# Fitting a helical minibinder to a bacterial archease domain

Target, a bacterial archease domain-containing protein: MDYRFVDHTGDFALEVEAADPEAAVEATARGLLHLLTDAPESVREVETRPITLEALDGASLLVELGNELLYLFEAEGFLWSRLVLTPGGPSPMEGALEGTLHGEPFDPSRHPIARPFKAVTHHGALLRSDAAGTEARIIVDL

Starting binder, 63 residues: QEVDYDDEEELKRAIAEMRERFKRYGMDGEKAFEFLELYVDAGEYEAAYAMAKRVLDRREREQ

In silico complex, binder last:
Amino acid sequence: MDYRFVDHTGDFALEVEAADPEAAVEATARGLLHLLTDAPESVREVETRPITLEALDGASLLVELGNELLYLFEAEGFLWSRLVLTPGGPSPMEGALEGTLHGEPFDPSRHPIARPFKAVTHHGALLRSDAAGTEARIIVDL
Amino acid sequence: QEVDYDDEEELKRAIAEMRERFKRYGMDGEKAFEFLELYVDAGEYEAAYAMAKRVLDRREREQ
Repeated sequence: MDYRFVDHTGDFALEVEAADPEAAVEATARGLLHLLTDAPESVREVETRPITLEALDGASLLVELGNELLYLFEAEGFLWSRLVLTPGGPSPMEGALEGTLHGEPFDPSRHPIARPFKAVTHHGALLRSDAAGTEARIIVDL
Repeated sequence: QEVDYDDEEELKRAIAEMRERFKRYGMDGEKAFEFLELYVDAGEYEAAYAMAKRVLDRREREQ
């Protein structure tokens, strides 16, 4: 598992370590699902949606990703399972991403929700990369 | 603008206002309204208010 959760008195920090920025962003999406539900495998990958985001920097991009995933879930009933970034696409370190979300329509009889999100916050958000790898962090107000 | 999440009565009143906004905009048949009621039925009032506000504010900006 390339992510872990750290409990902060009503907030959860999702912390990611990955080989590169693209893997870190993809793992952030997986980690956000696992924070939302204790049964992430209940989400079938039978529908796809394109996603393109631009933000001021990598940390802001992670926040925009979290907010977009929440909007797709809450407003449109699409529950994501996996993000796959387009090979050769824009770099997350430059605050951009292009990719495909895989998932299905939310079904409350099949998809347990453990931790509804109050907000994905920009405070403490981080995307940092060097020769040793990439670190990502996003804080979710529960 | 500031809802005290520790004041359950204030939070429930704010949720009732969000319900009225959904109905006023004709959104009470949308997925977001179903989610609002799902969270309220589960006792997740803070999340219910936060999601409702998020959805409604974004939809108003997109007008």

The site combines a helical stretch of the target (E68, L70, Y71, F73 to E76), strand residues K118 and A119, and loops bearing G77, F106, P108, I113, P116 and F117. The binder meets it mainly with helices 2 and 3. All structures and binding effects here are computed, and would need experiments to confirm them. Each design is compared with the baseline, the best design up to that point.

## The faces of helices 2 and 3

Q: Binder F35 rests on target F73, E74 and F106, and binder A47 on P116. What does F35L+A47V do?

A: It is predicted to stabilize the complex and becomes the baseline. L35 keeps F73 and E74 but leaves F106, while V47 adds F117. Binder K31 and R54 pick up G77 and L70; binder E44 and A50 lose contact with P116 and K118. The helices may seat better, though neither substitution can be credited separately.

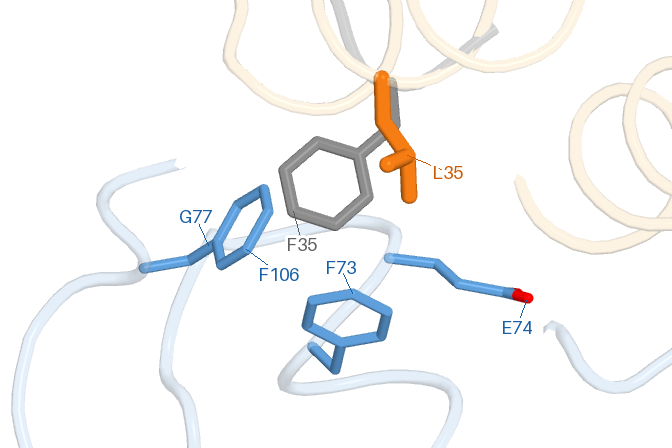
F35L beside target F73, E74, G77 and F106, with the old side chain gray, the new one orange and target residues blue. Each close-up shows one of several predicted models, with close polar atoms joined by dashes; some don't hold up in repeat predictions, and the text doesn't count them.

Q: Binder K31, on helix 2, lies against target E76 and G77. How does K31T fare?

A: It comes out far behind in the prediction, with no reliable pose. Threonine probably lacks the reach and positive charge that suit this acidic edge.

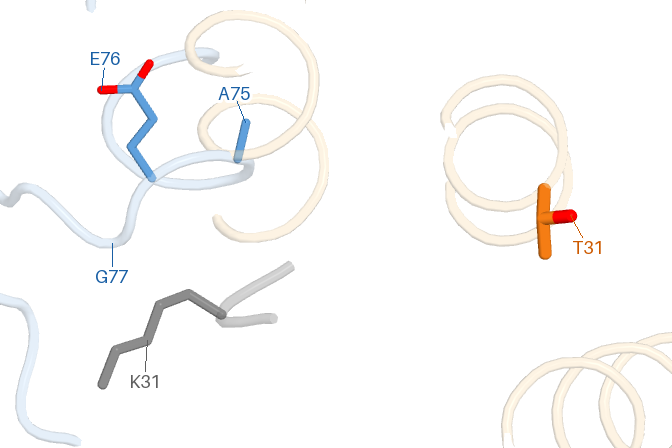
K31T laid onto the earlier pose, near target A75, E76 and G77.

Q: Binder K31 meets E76 and G77, while A50 only grazes target K118. What about K31R+A50T?

A: The calculation disfavors the pair. R31 keeps both contacts and hydrogen-bonds to the F106 backbone, and T50 still only grazes K118. Binder R54 loses its hydrogen bond to the F117 backbone, which may outweigh the new one. Either substitution could be responsible.

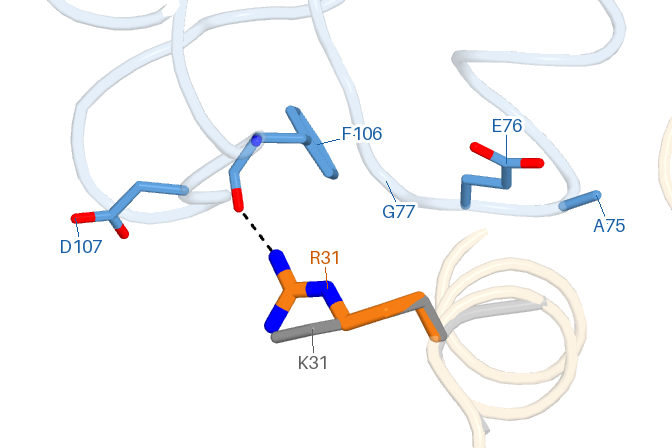
K31R with target E76, G77, F106 and D107.

Q: Binder V40, unlike K31 with its hold on E76 and G77, has no lasting target contact. What follows from K31P+V40I?

A: A large predicted loss. Neither new residue holds the target, and the pose shifts: binder R54 loses L70 and the F117 backbone, and V55 loses E74. Proline removes the charge and can distort a helix, making it the likelier, but unproven, cause.

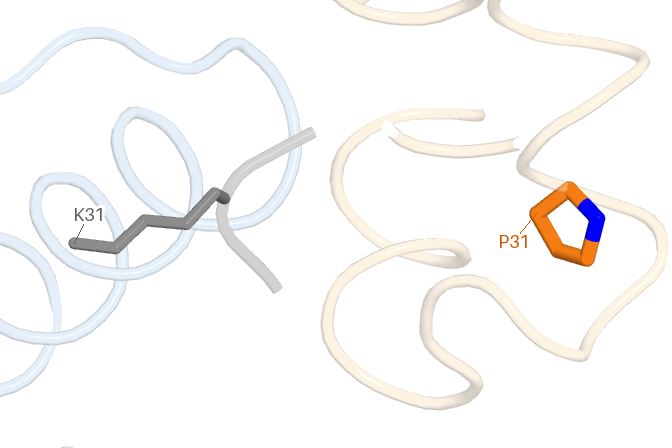
K31P with the old binder laid onto the new pose, and no target residue close enough to draw.

Q: Binder A50, on helix 3, just brushes target K118. What happens with A50L?

A: This design comes out ahead in the prediction, so L50 joins L35 and V47 in the baseline. Leucine packs against K118, probably reaching the lysine's hydrocarbon stem where alanine falls short.

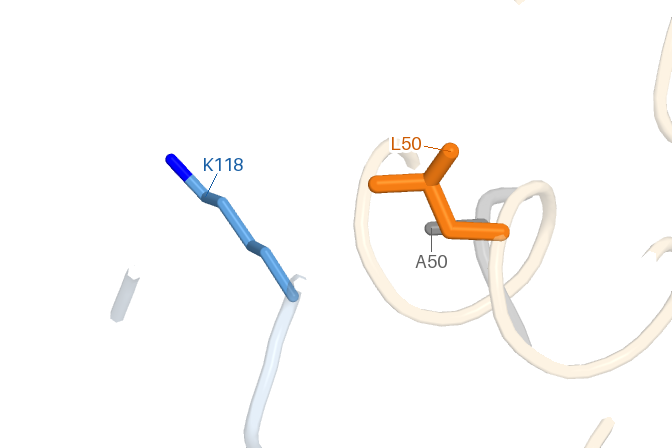
A50L beside target K118.

## The charged residues of helix 3

Q: Binder E46 packs against target K118 and forms a salt bridge with it; binder R58 pairs with E68 and lies on Y71. What does E46V+R58K do?

A: It is predicted to destabilize the complex severely. V46 touches P116 instead, and K58 keeps only Y71. Binder L38 also loses F106, and R59 its hydrogen bond to Y71. The missing salt bridges are a plausible cause, though their shares cannot be separated. Lysine keeps the charge here without keeping the pairing.

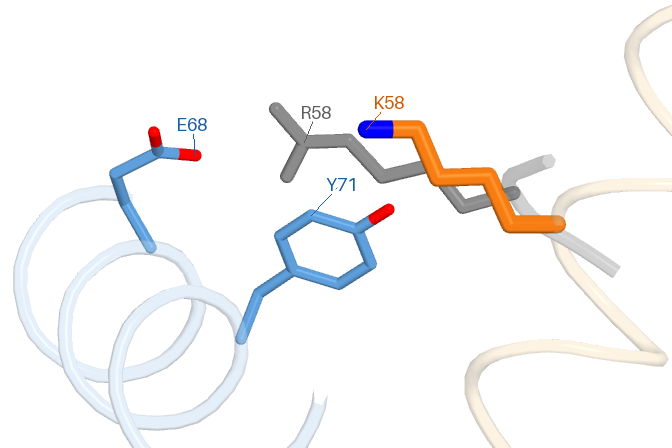
R58K with target E68 and Y71.

## Helix 2 along the target's helix and loop

Q: Binder L38 sits against target F106 and P108. How does L38I compare?

A: It is predicted to be tolerated, with no clear change, and the baseline keeps leucine. I38 retains P108 but loses F106, suggesting some latitude in shape at this spot.

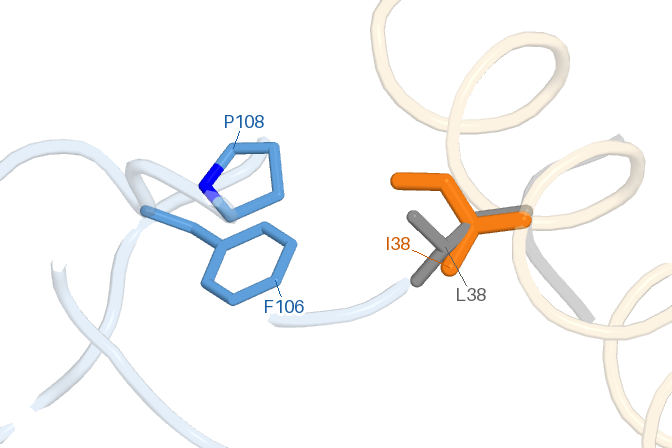
L38I beside target F106 and P108.

Q: Binder L35 covers target F73 and E74. What is the effect of L35A?

A: The calculation strongly disfavors it. A35 makes only a glancing contact with E74, binder R54 loses the F117 backbone, and V55 loses E74. A methyl group probably leaves a gap that loosens helix 3 as well.

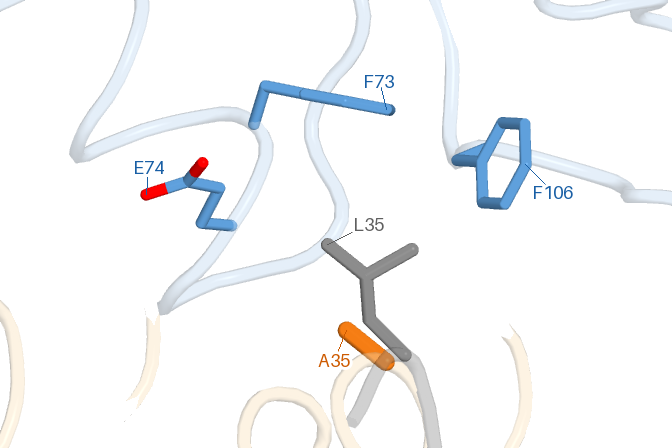
L35A with target F73, E74 and F106.

Q: Back at binder K31, beside target E76 and G77, what does K31L bring?

A: It is predicted to be highly damaging. L31 has no stable target contact, the pose moves, and binder L38 and R59 let go of F106 and Y71. Hydrophobic bulk seems no replacement for a long, positive side chain, since only lysine and arginine hold this edge among the residues tried.

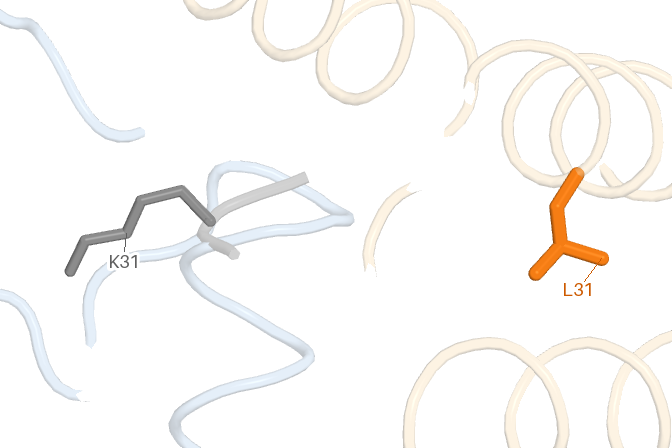
K31L with the old binder laid onto the new pose, and no target residue near enough to show.

## Around target E74 and Y71

Q: Binder M51 lies on target E74, and binder E62 skims Y71. What about M51E+E62K?

A: The design falls far behind in the prediction and finds no dependable pose. Glutamate at 51 would put a negative charge against E74, so repulsion is a reasonable inference, although E62K may contribute.

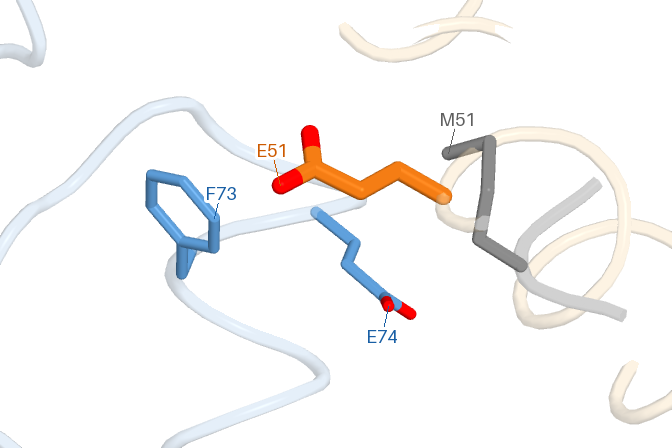
M51E beside target F73 and E74.

Q: Binder R59 hydrogen-bonds to target Y71, and K31 contacts E76 and G77. How does K31L+R59F fare?

A: The predicted loss is large, and the binder cannot be placed with confidence. Phenylalanine cannot supply arginine's hydrogen bond, but K31L is already very costly alone, so this says little about R59F.

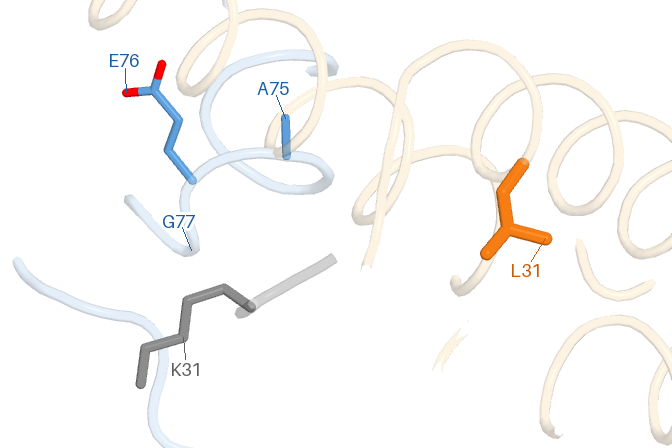
K31L laid onto the earlier pose, near target A75, E76 and G77.

Q: Binder R58 forms a salt bridge with target E68 and rests on Y71. What does R58F do?

A: It is predicted to destabilize the complex greatly. F58 still lies on Y71, and binder L35 gains F106, but the salt bridge and R59's hydrogen bond to Y71 disappear. As with lysine, touching Y71 seems insufficient without the pairing to E68.

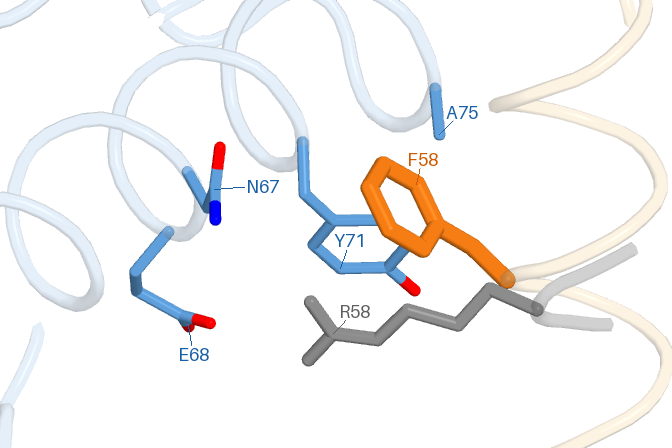
R58F with target N67, E68, Y71 and A75.

## The contacts at target F73 and K118

Q: Binder L35 nestles against target F73 and E74. Where does L35V land?

A: Behind the baseline in the prediction, though by less than L35A. V35 keeps F73 and trades E74 for F106, while binder R59 loses its bond to Y71. Valine probably fills the space better than alanine but less well than leucine.

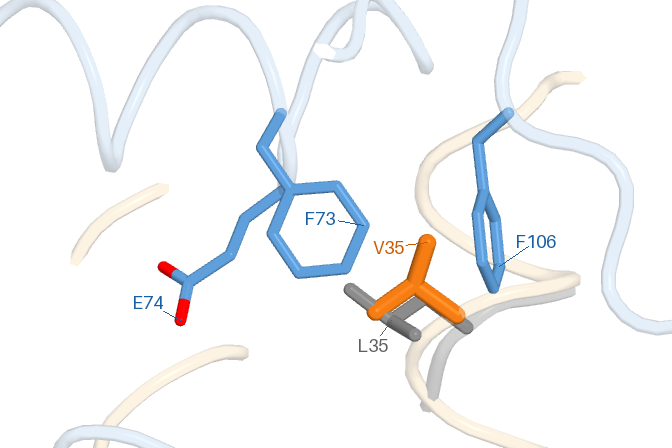
L35V with target F73, E74 and F106.

Q: Binder L50 packs against target K118. What happens with L50D?

A: The calculation disfavors it. D50 scarcely reaches K118 and forms no salt bridge despite the opposite charge. Nonpolar contact with the lysine's stem appears more useful here.

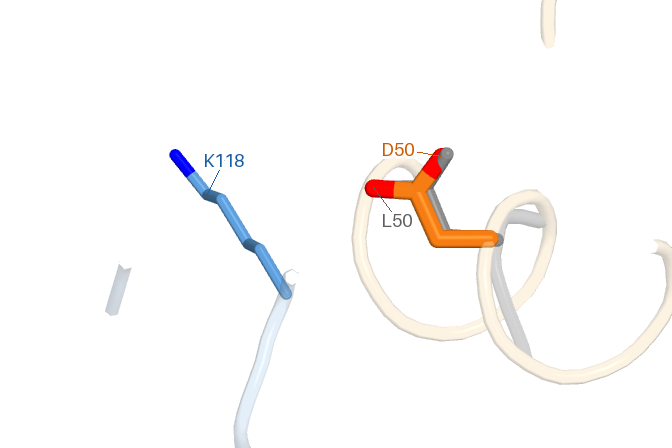
L50D beside target K118.

Q: With binder L50 again lying on target K118, how does L50F compare?

A: It brings a predicted loss. F50 still meets K118, but binder L38 loses F106 and R59 loses its bond to Y71. The larger, rigid ring may nudge the binder out of position.

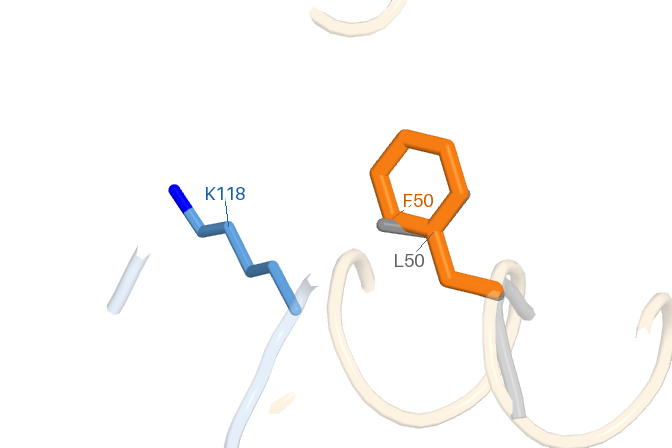
L50F beside target K118.

Q: What does L50I make of the same contact between binder L50 and target K118?

A: It is predicted to be very damaging. I50 still packs against K118, while binder R54 loses its bond to the F117 backbone. Branching next to the backbone may fit poorly in this helix; the design containing threonine, similarly branched, loses the same bond. The contacts do not fully explain so large an effect.

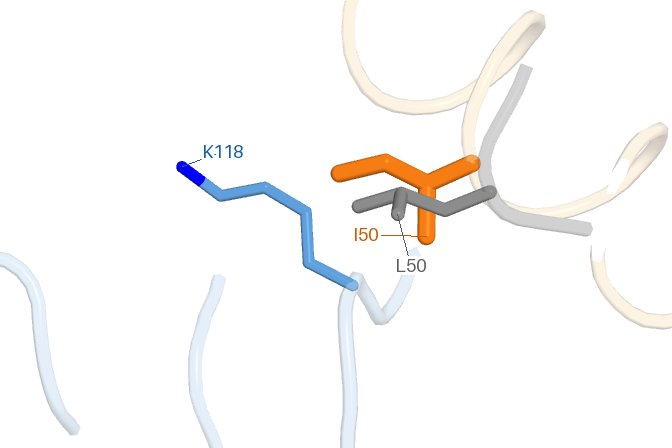
L50I beside target K118.

## What the target wants

The best design overall carries F35L+A47V+A50L. It comes out far ahead of the start in the prediction, with a confidently modelled interface.

Final sequence: QEVDYDDEEELKRAIAEMRERFKRYGMDGEKAFELLELYVDAGEYEVAYLMAKRVLDRREREQ

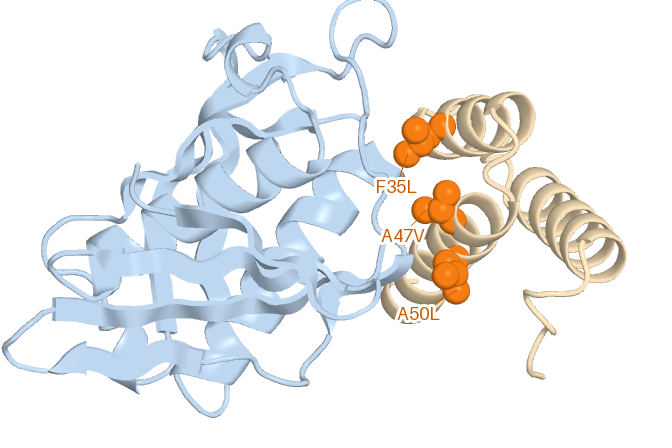
The final complex, with the target pale blue, the binder pale orange and side chains that differ from the start as orange spheres.

The predictions favor well-fitted aliphatic side chains framed by charged ones. On the binder, that means leucine at 35 against target F73 and E74, and leucine at 50 along K118. V47, tested only together with L35, ends up against P116 and K118, while position 38 accepts leucine or isoleucine near P108.

Among the charged binder residues, the calculation favors K31 beside target E76 and R58 paired with E68. The best model also retains E46 paired with K118, M51 on E74 and R59 bonded to Y71, though none is tested alone. R54, never substituted, forms a salt bridge with E74 and hydrogen-bonds to the backbone of F117 and K118.

The predictions argue against uncharged residues at 31, smaller ones at 35, losing arginine's salt bridge at 58 and, less certainly, an acid at 51. At 50 they disfavor aspartate, phenylalanine and especially isoleucine, so shape appears to matter as much as hydrophobicity.